Our target is a T9SS type A sorting domain-containing protein from Barnesiella intestinihominis, possibly just one domain of it. The site lies across several strands and their loops, where hydrophobic side chains sit among acidic ones.

Target sequence: MRIYPTTVSGELFVCGAESPIYICNLAGHIVSIIDTTEEITVVDMSRLVAGVYLVRTGDKVVRLVKL

Starting binder, a 122-residue nanobody: QVQLVESGGGVVQAGGSLRLSCAASGSISRNSLMAWYRQAPGNVRRLVAAISASGSYTNYEDSVRGRFTISRDNAENTVSLQMNSLKPEDTAIYYCNVQEAAFLGSRAISSWGQGTQVTVSS

In silico complex, binder last:
């Protein structure tokens, strides 16, 4: 699983994700669950408050900064 | 709710070029991803190239990198694939795809065209 960009204001592109994709804040709360069937998933991050998030799919976790 | 119409497929000799085009009817979001996939006989459909609405993100399958160029015209809601230096292994049905950006708590929604045949003779 790869994401782009790792510092995001609008669109997040998630490559090679296992469905579902979880977006979590650092307090451990799931703020979004996205189902996907495609090799690349586009996630609109514009409504999230600025902060650090974790993108989780299957056993993989990637750190993300929302501006 | 979005209909996609591909064009530009055909038969071409190895080393030749083709340009595929796909027009989206209806509204697509400003943050949608447009892509081309292909399915060769006996194989699964695989990503060829993708481009973001701004054009700042592109993705190419390794076998086409440097030969194919994806481009997008947001005013016309079209995506194009310029295919140069074509090889017999590029023979496939090429499908246009549009993926709407998923909002929080939503499912990613995608739409597919009917496909256009590309045949590269040796």
């Amino acid at each position: 699983m790869r994401i782009y960009p790792t510092t995001v204001s609008g669109e997040l592109f998630v490559c090679g994700a296992e469905s579902p994709i979880y977006i979590c804040n650092l307090a451990g709360h799931i703020v979004s669950i996205i189902d996907t069937t495609e090799e690349i998933t586009v996630v609109d991050m514009s409504r999230l408050v600025a902060g650090v998030y974790l993108v989780r799919t299957g056993d993989k976790v990637v750190r993300l900064v929302k501006l | 709710q979005v209909q996609l119409v591909e064009s530009g497929g055909g038969v071409v000799q190895a080393g030749g070029s083709l340009r595929l085009s796909c027009a989206a009817s209806g509204s697509i979001s400003r943050n949608s991803l447009m892509a081309w996939y292909r399915q060769a006989p006996g194989n699964v459909r695989r990503l060829v190239a993708a481009i973001s609405a701004s054009g700042s993100y592109t993705n190419y399958e390794d076998s086409v990198r440097g030969r194919f160029t994806i481009s997008r015209d947001n005013a016309e809601n079209t995506v194009s694939l310029q295919m140069n230096s074509l090889k017999p292994e590029d023979t496939a049905i090429y499908y246009c795809n549009v993926q709407e950006a998923a909002f929080l708590g939503s499912r990613a929604i995608s739409s597919w065209g009917q496909g256009t045949q590309v045949t590269v003779s040796s």

All structures and outcomes here were predicted rather than measured, and real binding may differ. Numbering is sequential along each chain, with no antibody scheme.

At the start, the binder's Leu33 and Tyr57 lay against target Phe13 and Ile40, while CDR3 hydrogen-bonded to the target's backbone. Each mutant was compared with the current lead, the best design up to that point.

With Y57F in CDR2, engagement with the target was predicted to be preserved. Both rings rested on target Tyr4, Phe13 and Ile40, suggesting that the hydroxyl added little. A tie like this left the current lead in place.

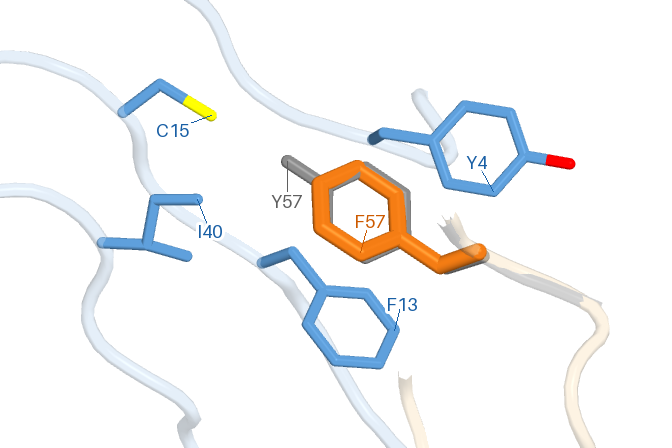
Y57F beside target Tyr4, Phe13, Cys15 and Ile40, with the old side chain gray, the new one orange and target residues blue. These views use one predicted model apiece and draw its polar contacts as dashes; the text goes by what most predictions agree on, which may be fewer bonds.

For S110A in CDR3, computed affinity stayed level. Alanine gave up serine's hydrogen bond to target Glu38 but still touched that residue, so the bond seemed dispensable. The mutation was not kept.

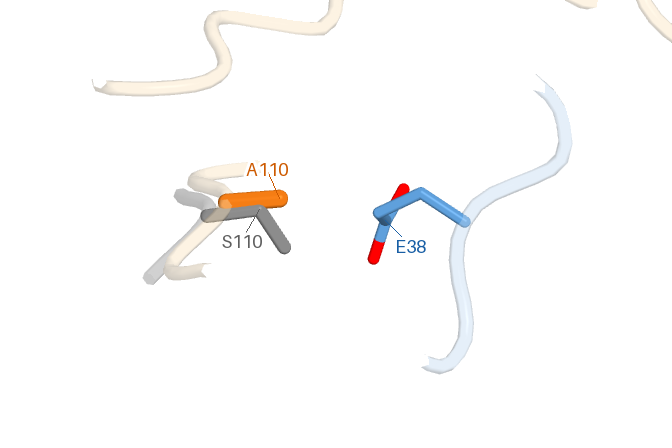
S110A beside target Glu38.

With Y57F and T58I together, the modelled binder ranked alongside the current lead, which stayed. Phe57 kept the old ring contacts and added target Cys15, while neither threonine nor isoleucine at binder position 58 made lasting contact.

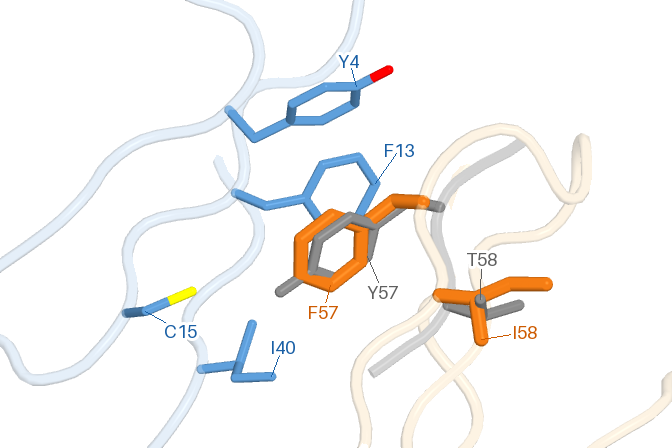
Y57F and T58I with target Tyr4, Phe13, Cys15 and Ile40.

After S106N in CDR3, expected affinity was about the same. Serine and asparagine alike only grazed target Ile33, Ile34 and Asp35, and serine was retained.

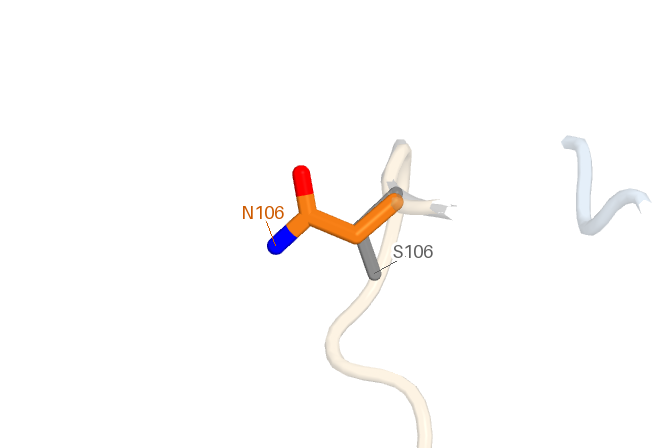
S106N, with no target residue near enough to draw.

In the L33P mutant, the binder's predicted hold was weaker. Leucine in CDR1 had nestled against target Phe13, Ile40 and Val42. Proline may have sacrificed that hydrophobic fit or strained the backbone, but the mutant could not be placed reliably on the target.

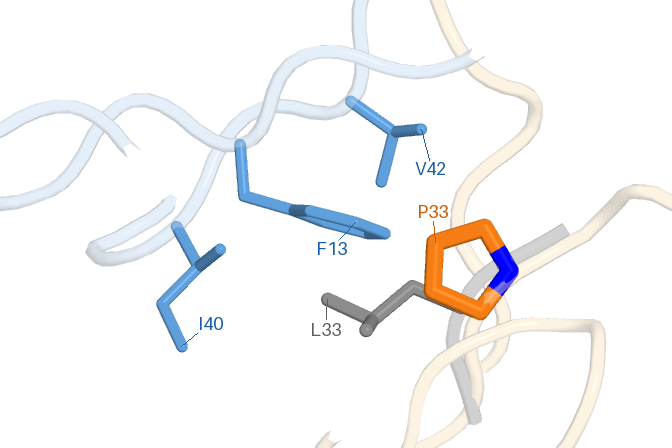
L33P laid onto the earlier design's pose, with target Phe13, Ile40 and Val42.

When the binder took on N59G in CDR2, its modelled engagement was preserved. Glycine lost asparagine's contact with target Ile40, apparently at little cost. The current lead did not change.

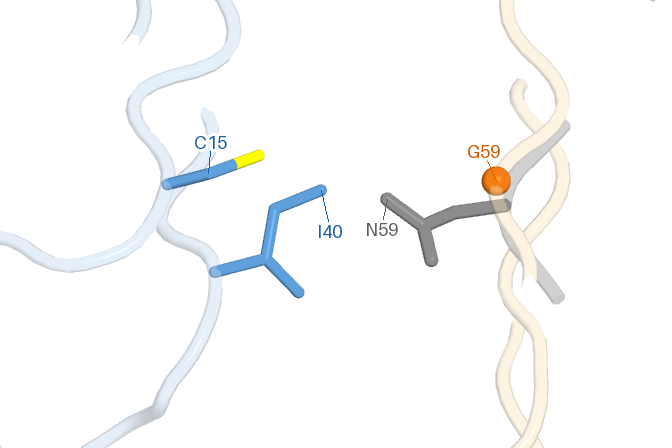
N59G near target Cys15 and Ile40.

For A108S in CDR3, predicted affinity stayed level. The main-chain hydrogen bond with target Asp35 survived, and serine added a contact with target Thr36 that brought no evident benefit. The starting design remained the current lead.

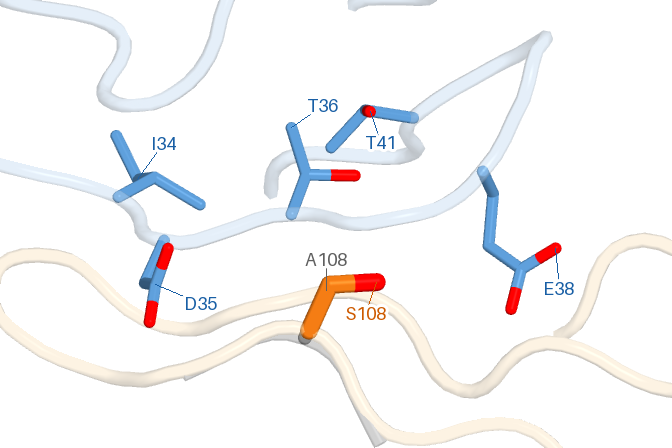
A108S among target Ile34, Asp35, Thr36, Glu38 and Thr41.

With G105W in CDR3, the binder ranked far higher in the predictions and became the current lead. Glycine had offered only a backbone hydrogen bond to target Ser32. Tryptophan kept it, spread across target Ile30, Val31, Ser32 and Ile33, and added hydrogen bonds to the backbone of Val31 and Ile33.

Next door, the binder's Ser106 now paired its backbone with target Ile33 and Asp35. The large indole probably covered exposed hydrophobic surface and settled the loop along the strand, outweighing lost packing on target Ile34 and Glu38.

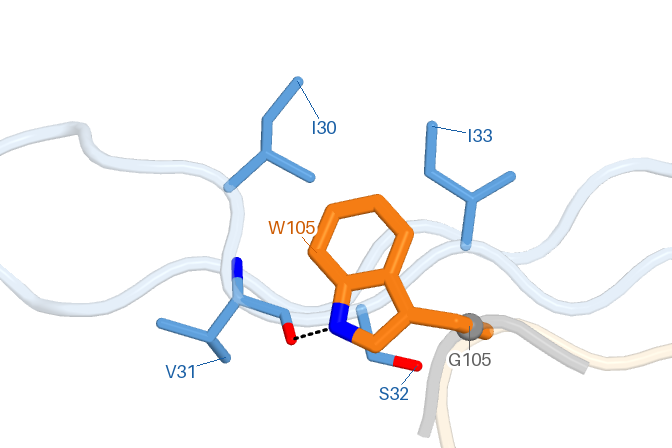
G105W with target Ile30, Val31, Ser32 and Ile33.

After I109L and S110R, the binder showed a large loss in computed affinity. Arg110 replaced serine's hydrogen bond to target Glu38 with a salt bridge, while Leu109 lost isoleucine's faint touch on the same residue. The binder's Tyr37 and Gln99 also lost packing on target Glu39 and Val42, respectively. An attractive charge pair was evidently not enough, though neither mutation could be blamed alone.

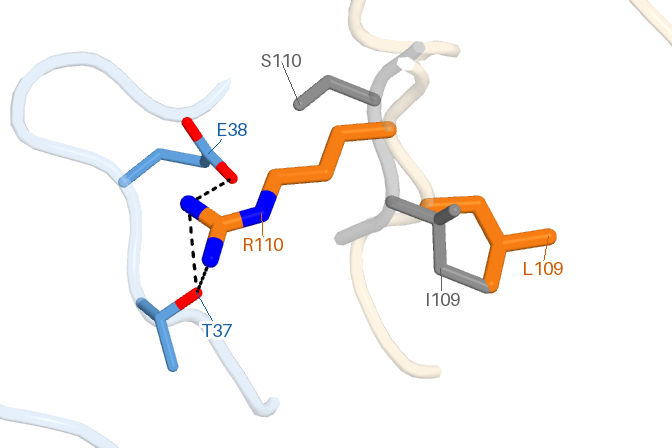
I109L and S110R near target Thr37 and Glu38.

In the N59L mutant, the expected hold was weaker. Asparagine had rested on target Ile40, whereas leucine merely brushed it and Cys15, and the binder's Gln99 lost packing on target Glu38 and Val42. Since glycine had been tolerated earlier, the trouble was perhaps fitting leucine in.

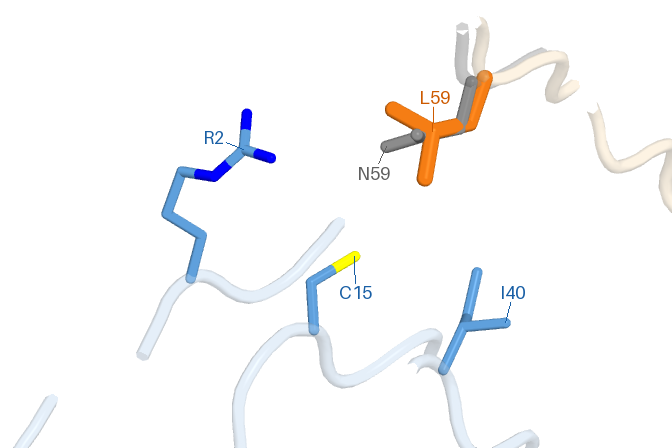
N59L with target Arg2, Cys15 and Ile40.

When the binder took on S106L, predicted engagement was severely impaired. Serine's main-chain hydrogen bonds with target Ile33 and Asp35 vanished, as did the bond from binder Trp105 to target Val31. Asparagine had been harmless before this pairing formed, so the paired loop may have had little tolerance for a bulky, nonpolar side chain.

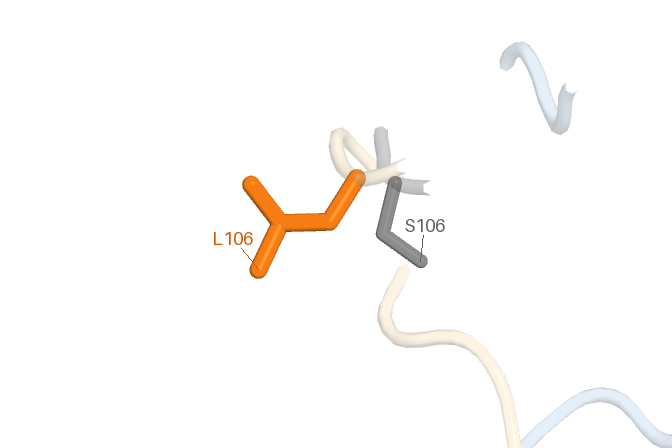
S106L, with no target residue close enough to show.

For F103L with L104Y, modelled affinity fell. Leu103 still touched target Asp44. Tyr104 gave up leucine's contact with target Ser32 and hydrogen-bonded to the backbone of target Arg47 and Leu48, while binder Trp105 lost its bond to Ser32. The new bonds may have come at the expense of the loop's fit, but the two mutations were not tested separately.

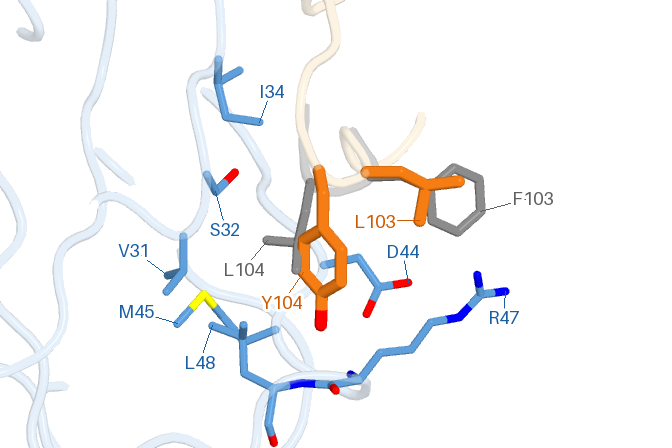
F103L and L104Y with target residues including Ser32, Asp44, Arg47 and Leu48.

With Y57P and F103M, the binder was predicted to rank below the current lead. Proline lost the ring's contacts with target Tyr4, Phe13 and Ile40, although binder Thr58 picked up Tyr4 and Phe13. Met103 kept target Asp44 and added Arg47. The missing ring at 57 was a plausible cause, though not an isolated one.

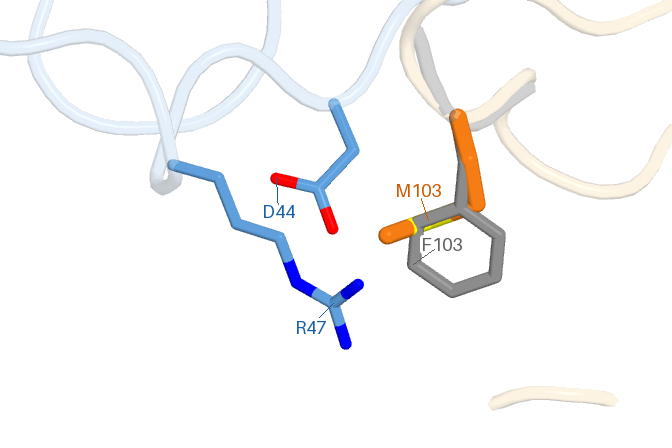
F103M beside target Asp44 and Arg47.

After N31D in CDR1, expected affinity dropped. Aspartate lay against target Glu11 as asparagine had, but brought a negative charge close to both Glu11 and Asp44. Repulsion was the likely explanation.

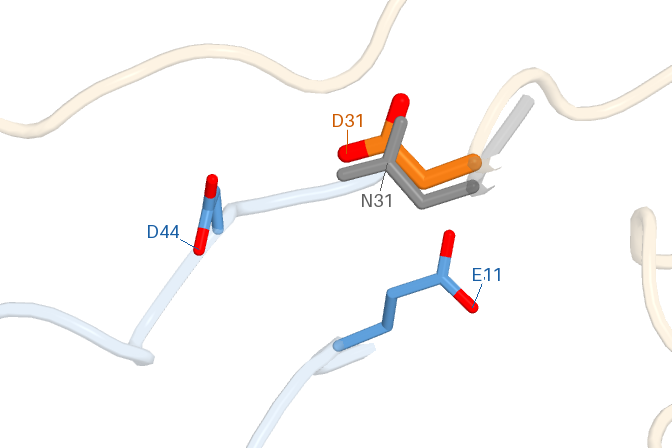
N31D near target Glu11 and Asp44.

In the mutant combining S56W and Y57F, the computed hold was stronger, and both joined Trp105 in the current lead. Serine had hardly reached target Tyr4, whereas tryptophan covered Tyr4, Pro5 and Phe13, ring-shaped side chains that suit a broad indole. Phe57 kept tyrosine's contacts. Because Y57F alone had been neutral in the starting design, Trp56 probably supplied the gain.

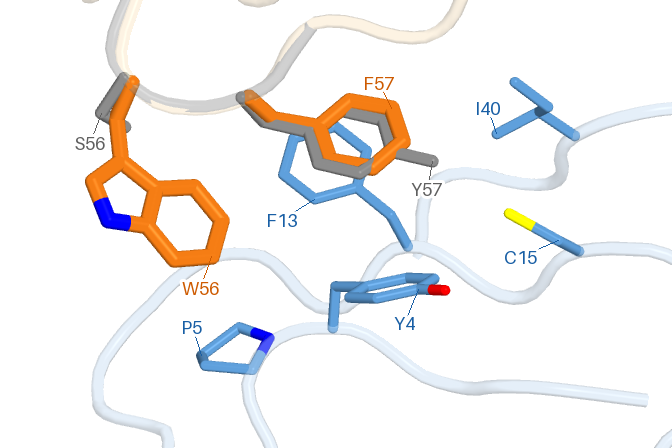
S56W and Y57F with target Tyr4, Pro5, Phe13, Cys15 and Ile40.

When the binder took on L33K, modelled engagement was greatly impaired. No dependable arrangement of the complex emerged, but leucine's old place against target Phe13, Ile40 and Val42 would presumably be a costly spot to bury a charge. Leucine stayed.

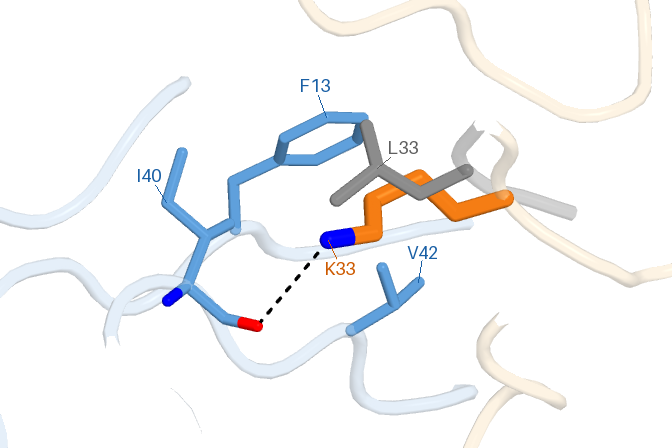
L33K laid onto the earlier design's pose, with target Phe13, Ile40 and Val42.

For F103P, predicted affinity rose, and the mutation was kept. Phenylalanine had leaned on target Asp44, while proline only skimmed Asp44 and Ile34, so the contacts did not explain the gain. Proline restricts the backbone and may have steadied CDR3 in its bound shape.

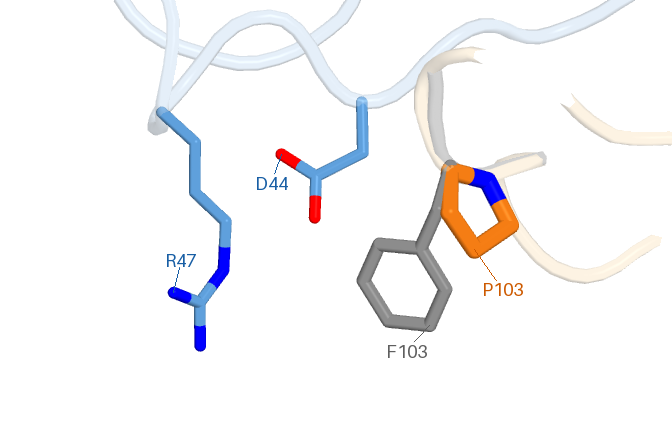
F103P near target Asp44 and Arg47.

The best design overall thus carried S56W, Y57F, F103P and G105W. It ranked far above the start, with a confidently predicted interface.

Final sequence: QVQLVESGGGVVQAGGSLRLSCAASGSISRNSLMAWYRQAPGNVRRLVAAISASGWFTNYEDSVRGRFTISRDNAENTVSLQMNSLKPEDTAIYYCNVQEAAPLWSRAISSWGQGTQVTVSS

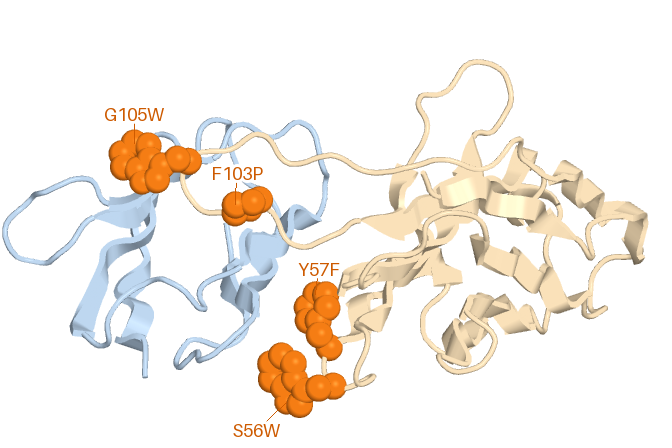
The whole final complex, with the target pale blue, the binder pale orange and side chains that differ from the start as orange spheres.

So what does this target want from a binder? The predictions favored large aromatics on two hydrophobic patches: Trp105 over target Ile30 to Ile33, and Trp56 with an aromatic at 57 around target Tyr4 and Phe13. They also favored leucine at binder position 33, against target Phe13, Ile40 and Val42. In CDR3, Gln99, Ala102, Trp105, Ser106 and Ala108 hydrogen-bonded to the target's backbone, an arrangement that fared best with proline at 103 and a small serine at 106.

The predictions argued against proline or lysine at binder position 33, a negative charge at 31, and leucine at 59 or 106. The pairs I109L with S110R, F103L with L104Y, and Y57P with F103M also fared worse despite making new contacts. Overall, they favored covering the target's hydrophobic surface while keeping the backbone pairing intact.